Target, MIT domain-containing protein 1 isoform X1 (Euteleostomi; the stretch shown may be one domain of it): MGFSYEKLFQEYLNETVTEVWVEDPYIRHVHQLYNFLRFCEMLVKGPCKVKTIHLLTSCGEGSEKSQQTSALEEIQQSVKNCGIKLDVSFSPSIHDREIRFNNGWMVKIGRGLDYFKKPQARFSIGYCDFDLRPCHETTVDIFHTKHTKKI
Starting binder, a minibinder of 84 residues: GIIEEEDDGEGLVLYYEEEDMRVRIIKKPNGSYVLEERALYYYDDKPVEPIRLLLNATEAKARREFPEGVRELRAELEEERRRQ

Co-folded model of the target and the binder:
Amino acid sequence: MGFSYEKLFQEYLNETVTEVWVEDPYIRHVHQLYNFLRFCEMLVKGPCKVKTIHLLTSCGEGSEKSQQTSALEEIQQSVKNCGIKLDVSFSPSIHDREIRFNNGWMVKIGRGLDYFKKPQARFSIGYCDFDLRPCHETTVDIFHTKHTKKI
Amino acid sequence: GIIEEEDDGEGLVLYYEEEDMRVRIIKKPNGSYVLEERALYYYDDKPVEPIRLLLNATEAKARREFPEGVRELRAELEEERRRQ
């Protein structure tokens, strides 16, 4: 049994969440881009009223950069159709995997969003339903920070 | 120490409380573990209410993190099997 993003995050999300920050150095390969898309789908389906998602990641190189950029633009347009702005930023110095919500919850996952195992086959249980997708052993640290002060 | 034990539909759950921490140890039917550690007390100057989860842990990892809790959970499972 695995842990979908819905199952992992549901306790910390409510309708007060309007803004999300995702920092992950490795949103580059196709499966990582699909993981990010699944995270966005969780936000769209859930009780949140998200207006803005900020993604900070690193750039791939060569053809990987072109594929990464094209995929992120497709995701950006797709969430825009749901009323969500996706801001993508690249940094070569990013190290940490962290997700922050404007309601004060912060989540650090040791593997970032990439904690699912590959399915055994295309026609196997857990291919489509991520609550059935086996996951790697991973640590999840969840914190509630003090209220954001007006600067 | 161990305060209470409950089955919440996700597997057998052992729950115990120490001075400033609550621990849940969940043994899932597939043999994997979920380990949850929550702080019980907060001071105003602490920035976070820490919760630590370990997803899909092996028994070896679970025994290393919480040896007494895993031993108690396994003893309870053995007792329940004898009753059936």
């Amino acid at each position: 049994m695995g842990f979908s993003y819905e199952k992992l995050f549901q306790e910390y999300l409510n309708e007060t969440v309007t803004e999300v920050w995702v920092e992950d150095p490795y949103i580059r390969h196709v499966h990582q881009l699909y993981n990010f898309l699944r995270f966005c789908e969780m936000l769209v389906k859930g009780p949140c009223k998200v207006k803005t998602i900020h993604l900070l990641t690193s750039c791939g190189e060569g053809s990987e950069k072109s594929q990464q950029t094209s995929a992120l633009e497709e995701i950006q347009q797709s969430v825009k159709n749901c009323g969500i702005k996706l801001d993508v930023s690249f940094s070569p110095s990013i190290h940490d995997r962290e997700i922050r919500f404007n309601n004060g919850w912060m989540v650090k996952i040791g593997r970032g969003l990439d904690y699912f195992k590959k399915p055994q086959a295309r026609f196997s249980i857990g291919y489509c339903d991520f609550d059935l997708r086996p996951c790697h052993e991973t640590t999840v640290d969840i914190f509630h920070t003090k209220h954001t002060k007006k600067i | 120490g161990i305060i209470e034990e409950e089955d919440d539909g996700e597997g057998l759950v052992l729950y115990y409380e120490e001075e400033d921490m609550r621990v849940r140890i969940i043994k899932k039917p597939n043999g994997s573990y979920v380990l949850e550690e929550r702080a019980l007390y907060y001071y105003d100057d602490k920035p976070v209410e820490p919760i630590r989860l370990l997803l899909n842990a092996t028994e070896a990892k679970a025994r290393r993190e919480f040896p007494e809790g895993v031993r108690e959970l396994r003893a309870e499972l053995e007792e329940e099997r004898r009753r059936q």

The starting binder met the target mostly along one edge. Its fifth strand ran beside the target strand T138 to H144, and the two were stitched together by backbone hydrogen bonds: the binder's I51 with the target's I142, L53 with V140, and L55 with T138. Around that seam, the binder's V48 and P50 lay against F143, and L55 also reached F3 and V140. At one end, N56 hydrogen-bonded to the backbone of the target's C135, while L54 and K61 sat against E137. On the neighboring strand, R38 formed a salt bridge with the target's E11, and V34 touched F3. The site therefore offered greasy patches, a row of histidines and some isolated charges. Every effect on binding described here should be read as a prediction, because structures and outcomes alike were computed and none was measured.

In the K46L variant, predicted recognition of the target was better. K46, near the start of strand 5, had made no lasting contact with the target. L46 lay against the target's H144, K146 and H147. The binder also settled into a somewhat different pose, in which P47 reached W105 and I51 reached Y12, while R52 let go of T139. A likely reason is that a greasy side chain covered this patch better than a lysine, whose charge matches that of K146. L46 was kept in the baseline.

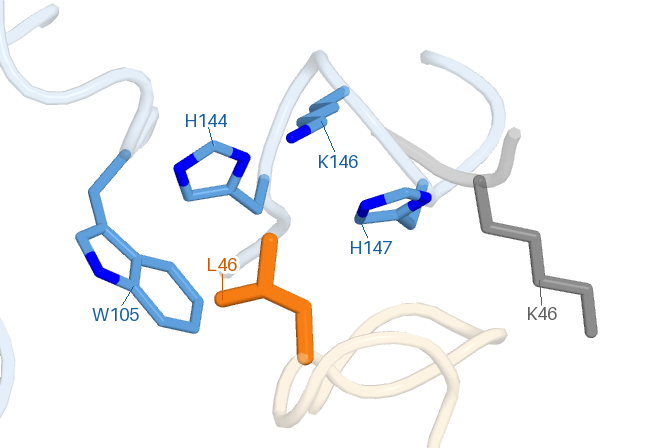
K46L, with the old side chain in gray, the new one in orange and the target's W105, H144, K146 and H147 in blue; the old binder is laid onto the new pose. Here and below, any dashes link polar atoms that lie close in one sampled model; the text goes by what most predictions agree on, which may be fewer bonds.

Predicted binding of the binder after K28R + I51T + L53I was better than that of the baseline. On strand 3, K28 had only grazed the target's M1, whereas R28 hydrogen-bonded to the backbone of M1 and lay against it. On strand 5, T51 kept its backbone bond with I142 but gave up I51's contact with Y12. I53 likewise kept the backbone bond with V140 and lost side-chain contact there. The gain at M1 is the most visible change, but the three substitutions came together and none can be credited alone. All three were carried forward.

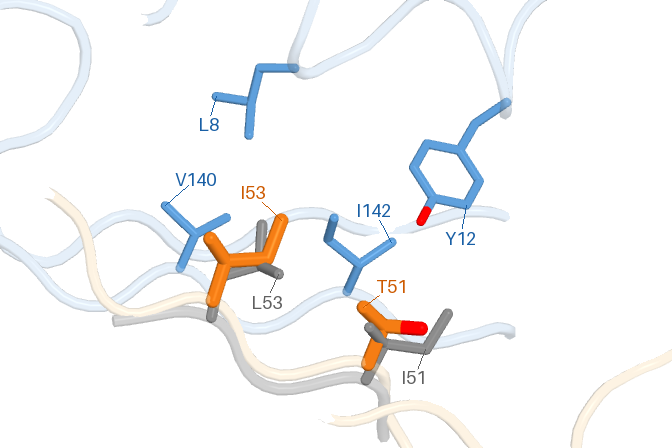
L53I and I51T beside the target's L8, Y12, V140 and I142.

On this prediction, E49D would make binding no different. E49, on strand 5, had only brushed the target's T148 and K149, and the shorter D49 made no steady contact at all. The charge was unchanged and there was little contact to lose, which probably explains the flat result. The baseline kept E49.

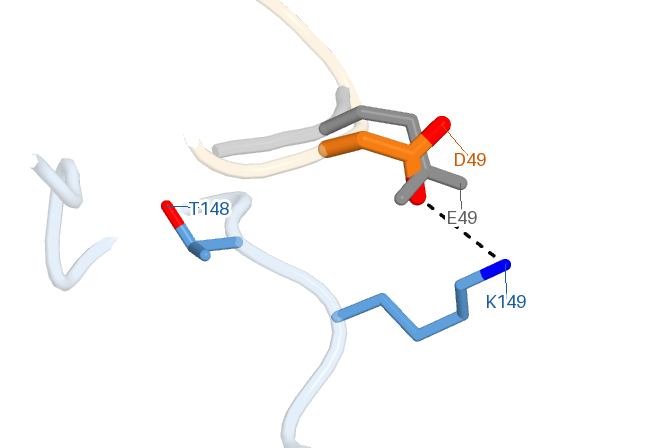
E49D near the target's T148 and K149.

Per the model, binding after R28K + P50V + I53F, relative to the baseline, moved sharply downward. In the baseline, R28 held the backbone of the target's M1, P50 rested on F143, T148 and I151, and I53 bonded through its backbone to V140. The variant could not be placed on the target with any confidence, so its new contacts are unknown. Phenylalanine is much bulkier than isoleucine and may not have fitted beside V140, but the three substitutions were not separated. None was kept.

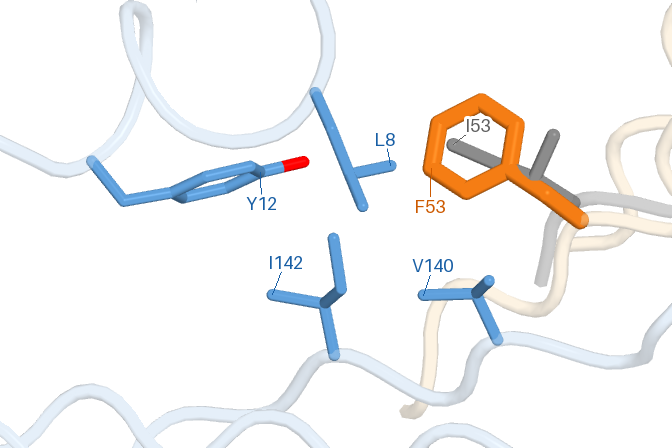
I53F with the target's L8, Y12, V140 and I142.

In the L55T variant, predicted recognition of the target was far poorer. L55, near the end of strand 5, had rested on the target's F3, Y115, T138 and V140 while its backbone bonded to T138. With T55, no trustworthy pose emerged. This was a single substitution, so the loss belongs to it. Threonine is smaller and more polar than leucine, and probably filled this largely greasy pocket poorly. The baseline kept L55.

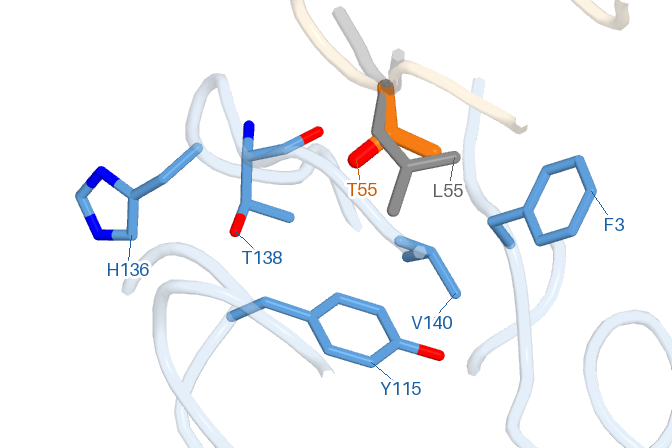
L55T, laid onto the earlier design's pose, with the target's F3, Y115, H136, T138 and V140.

Predicted binding of the binder after R28A + P29L + R38A was worse than that of the baseline. A28 only skimmed the target's M1, where R28 had hydrogen-bonded to its backbone. P29, in the loop after strand 3, had no steady contact before or after. On strand 4, A38 lost the salt bridge with the target's E11, and the binder's own E36 then sat close to that glutamate. Losing a positive charge opposite E11 is a plausible cause, though R28A may have contributed as well. The baseline was unchanged.

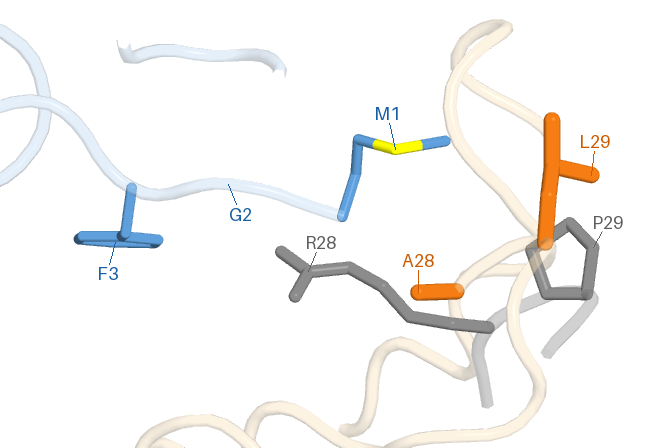
R28A and P29L near the target's M1, G2 and F3.

On this prediction, L46K + E49D + L77V would make binding much weaker. L46 had lain against the target's H144, K146 and H147, E49 had touched the target only lightly, and L77, on the helix, had not touched it steadily. No reliable pose was found for the variant. E49D had made no difference by itself in this same baseline, so suspicion falls on the other two. Of these, L46K put a positive charge back beside K146, which may be what hurt, but L77V was never tested alone. Nothing was carried forward.

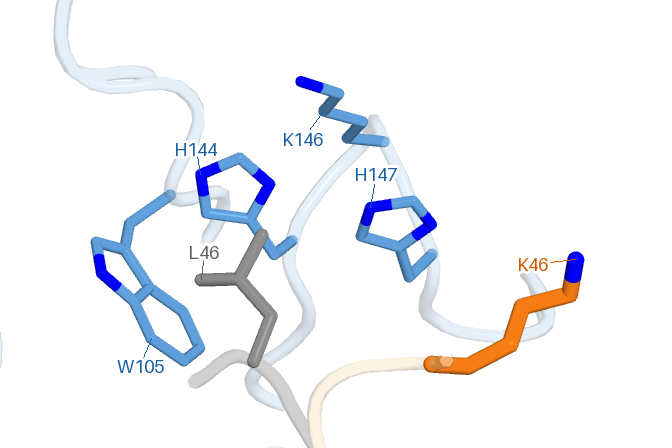
L46K, laid onto the earlier design's pose, with the target's W105, H144, K146 and H147.

Per the model, binding after T51L, relative to the baseline, moved sharply downward. T51 had bonded through its backbone to the target's I142 and rested against that residue. The pose with L51 could not be trusted. Greasiness alone is a poor explanation, since isoleucine had worked at this position in earlier baselines, and the contacts do not settle the matter. T51 stayed.

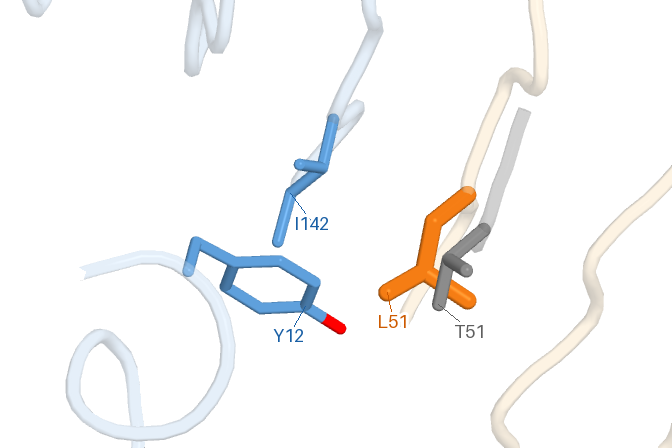
T51L beside the target's Y12 and I142.

In the R28I + D44R + V48S + L55Q variant, predicted recognition of the target was far poorer. R28 had held M1, D44 had come near the target's K146 and H147, V48 had touched H147, T148 and K149 lightly, and L55 had filled the space by F3, Y115, T138 and V140. The variant had no dependable pose. L55Q replaced a greasy side chain with a polar one where L55T had already failed alone in prediction, so it is a natural suspect, but the other substitutions were not ruled out. The baseline stood.

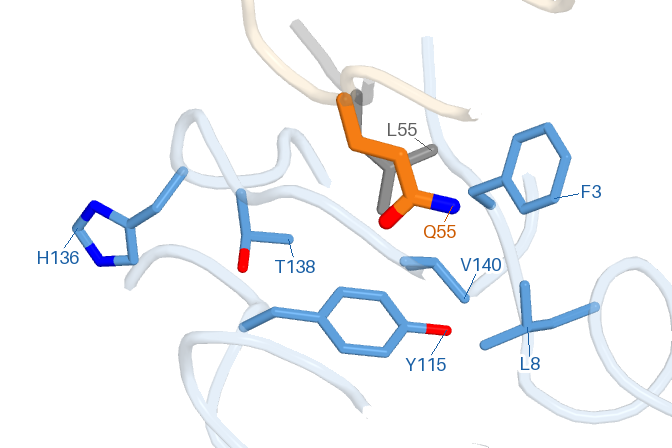
L55Q, laid onto the earlier design's pose, with the target's F3, L8, Y115, H136, T138 and V140.

Predicted binding of the binder after I26Y + R28I + R52H + N56E was better than that of the baseline. On strand 3, Y26 came within light reach of the target's F3, while I28 merely grazed M1 and gave up R28's hydrogen bond. On strand 5, H52 gained a hydrogen bond to D141. In the loop that follows, E56 hydrogen-bonded to the backbone of both M1 and C135 and touched P134. The binder's A57 and K61 also came to rest on E137, while its E10 lost a salt bridge with the target's K7. The new polar contacts at H52 and E56 may have outweighed what was lost, but the share of each substitution is unknown. All four joined the baseline.

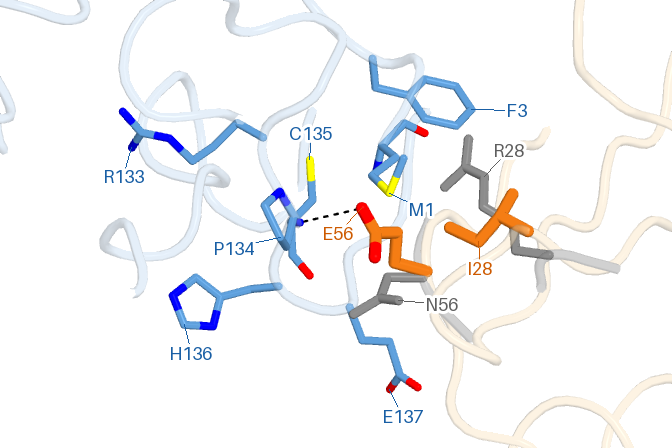
N56E and R28I with the target's M1, F3, R133, P134, C135, H136 and E137.

On this prediction, E56G would make binding much weaker. E56 had hydrogen-bonded to the backbone of the target's M1 and C135 and rested on P134 and C135. Glycine has no side chain with which to do any of this, which probably accounts for the loss, and the variant had no reliable pose. E56 was retained.

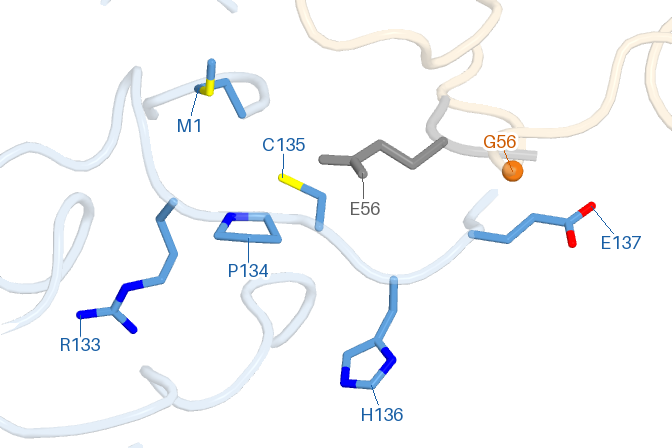
E56G near the target's M1, R133, P134, C135, H136 and E137.

Per the model, binding after I28R, relative to the baseline, moved sharply downward. I28 had made only slight contact with the target's M1, and the variant's pose was not dependable. Arginine had served at this position in an earlier baseline, where it held the backbone of M1, so the contacts do not explain why it fared so badly here. I28 stayed.

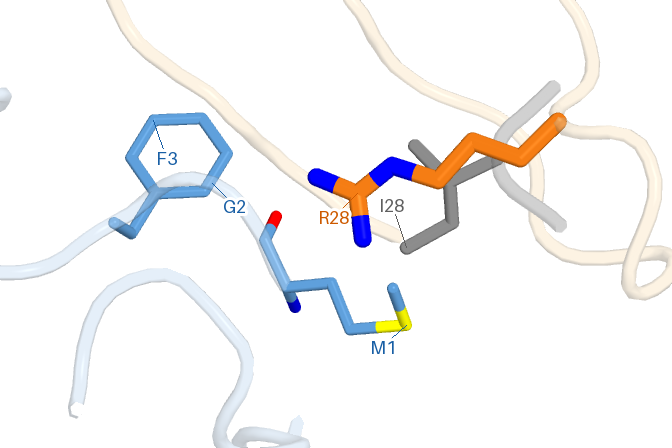
I28R, laid onto the earlier design's pose, with the target's M1, G2 and F3.

In the L46E + P47A + I53V + L55V variant, predicted recognition of the target was far poorer. L46 had covered H144, K146 and H147, and P47 had rested on W105. I53 had bonded through its backbone to V140, and L55 had done so to T138 while also touching F3. No credible pose was found. Each substitution made the side chain smaller or more polar, so lost greasy contact is a reasonable guess, but it cannot be pinned on one position. The baseline was unchanged.

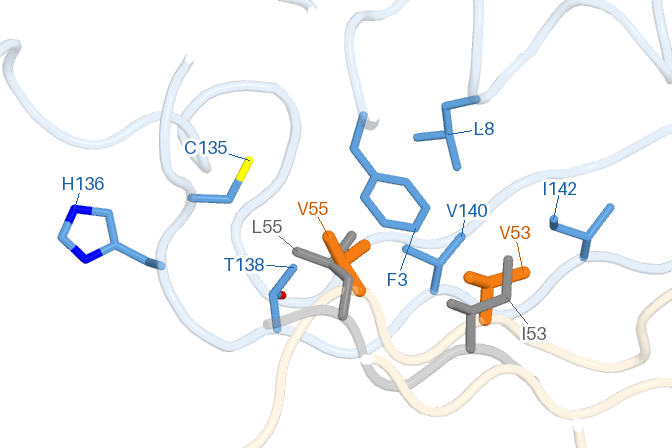
L55V and I53V, laid onto the earlier design's pose, with the target's F3, L8, C135, H136, T138, V140 and I142.

Predicted binding of the binder after G9P + P50T + E56G was better than that of the baseline. Position 9, in a loop, had no steady contact with either residue. P50 had rested on F143 and T148, whereas T50 lay against H147. G56 kept only a light touch on C135, H136 and E137. The pose shifted: I28 reached F3, N30 hydrogen-bonded to the backbone of R133, and Y41 settled on H147, while L46 left H144, P47 left W105 and A57 left E137. These new contacts may have repaid the loss of E56, whose removal alone had been so costly in prediction. Which partner made glycine acceptable was not tested. All three were adopted.

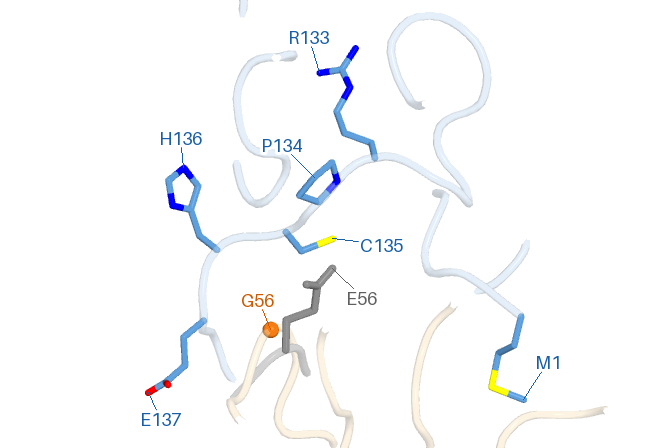
E56G with the target's M1, R133, P134, C135, H136 and E137.

On this prediction, E49D would make binding weaker. In the shifted pose, E49 sat close to the target's E11, a pairing of like charges. D49 instead grazed W105, I142 and H144, and T50 gained contact with F143. Easing that repulsion did not help overall. Y43 lost its hydrogen bond to H147 and T51 lost the one to Y12, and these losses probably outweighed the gain. The same substitution had been neutral in an earlier baseline. E49 stayed.

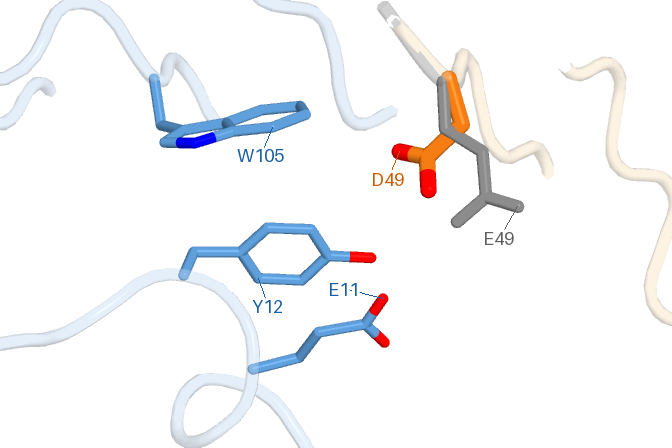
E49D near the target's E11, Y12 and W105.

Per the model, binding after Y41S + T50S + H52L, relative to the baseline, moved downward. S41 lost Y41's contact with the target's H147, and S50 lost T50's, only skimming I142 and F143. L52 rested on D141 but could not hydrogen-bond to it through its side chain as H52 had. V48 moved from H144 to H147, and Y43 lost its hydrogen bond to H147. Weaker contact with H147 and D141 is the likely cause, shared among the substitutions in unknown proportion. None was kept.

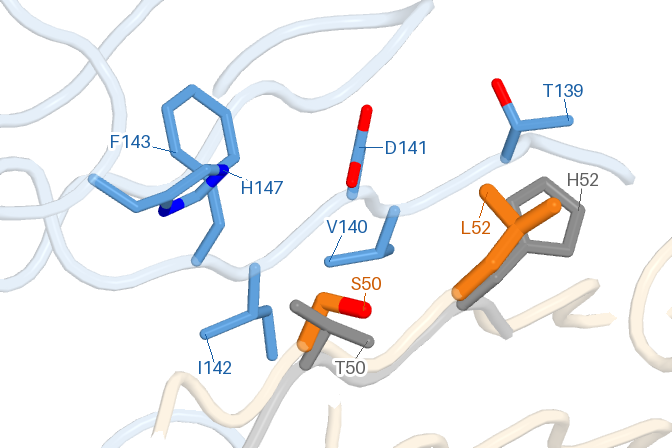
H52L and T50S with the target's T139, V140, D141, I142, F143 and H147.

In the I28R + E49D + T58P variant, predicted recognition of the target was poorer. R28 hydrogen-bonded to the backbone of M1 but gave up I28's contact with M1 and F3. D49 again had only light contacts, and P58, in the loop before the helix, just touched E137. N30 lost its hydrogen bond to the backbone of R133, and T51 lost the one to Y12. E49D alone had already weakened predicted binding in this baseline, so it may account for much of the result, and the effects of I28R and T58P remain unclear. The baseline stood.

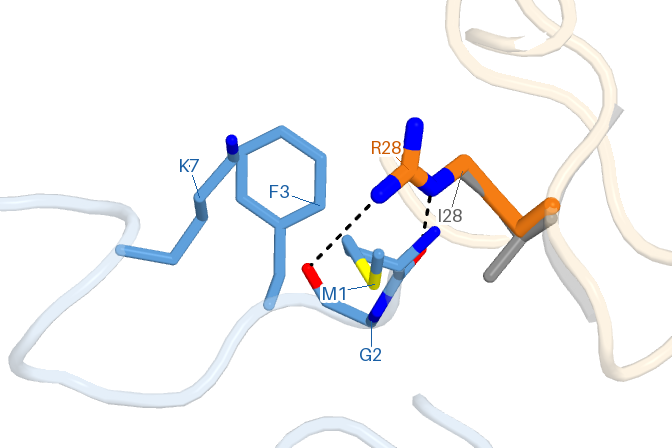
I28R near the target's M1, G2, F3 and K7.

The best design overall was therefore the baseline set by G9P + P50T + E56G, predicted to bind far better than the starting binder: GIIEEEDDPEGLVLYYEEEDMRVRIYKIPNGSYVLEERALYYYDDLPVETTHILLGATEAKARREFPEGVRELRAELEEERRRQ

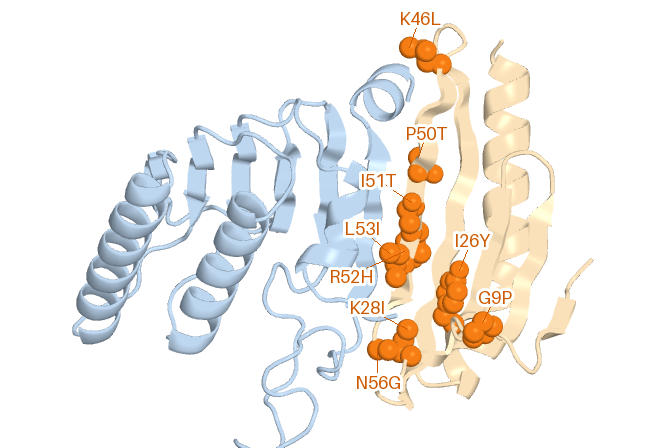
The whole final complex, with the target in pale blue, the binder in pale orange and the side chains that differ from the start as orange spheres.

The predictions favor a binder that keeps its fifth strand paired with the target's T138 to I142 and treats the side chains along it differently. Position 55 wants leucine against F3, Y115, T138 and V140: threonine alone was very costly, and glutamine and valine also fared badly, though in company. Position 51 suits threonine, which in the final model bonds to Y12 as well as I142, and leucine is best avoided there. Position 53 worked as isoleucine, while phenylalanine and valine appeared only in failed combinations.

Toward the histidines, leucine at 46 was a clear early gain over lysine, although it is no longer a main contact in the final pose. Y41 and Y43 now cover H147, and an aromatic residue at 41 looks worth keeping. Histidine at 52 offers D141 a polar partner, and arginine at 38 offers E11 an opposite charge. Support for 38, 41 and 52 comes only from combined substitutions.

Other positions depended on their surroundings. Glycine at 56 was harmful alone but acceptable alongside G9P and P50T. Arginine at 28 served one baseline and not a later one, where isoleucine, now resting on M1 and F3, was preferred. Glutamate at 49 could be shortened freely at first, but not after the pose had shifted, even though it sits near E11. The predictions therefore favor retesting such positions whenever the pose moves, and avoiding polar or undersized side chains at 55, the clearest greasy contact in the interface.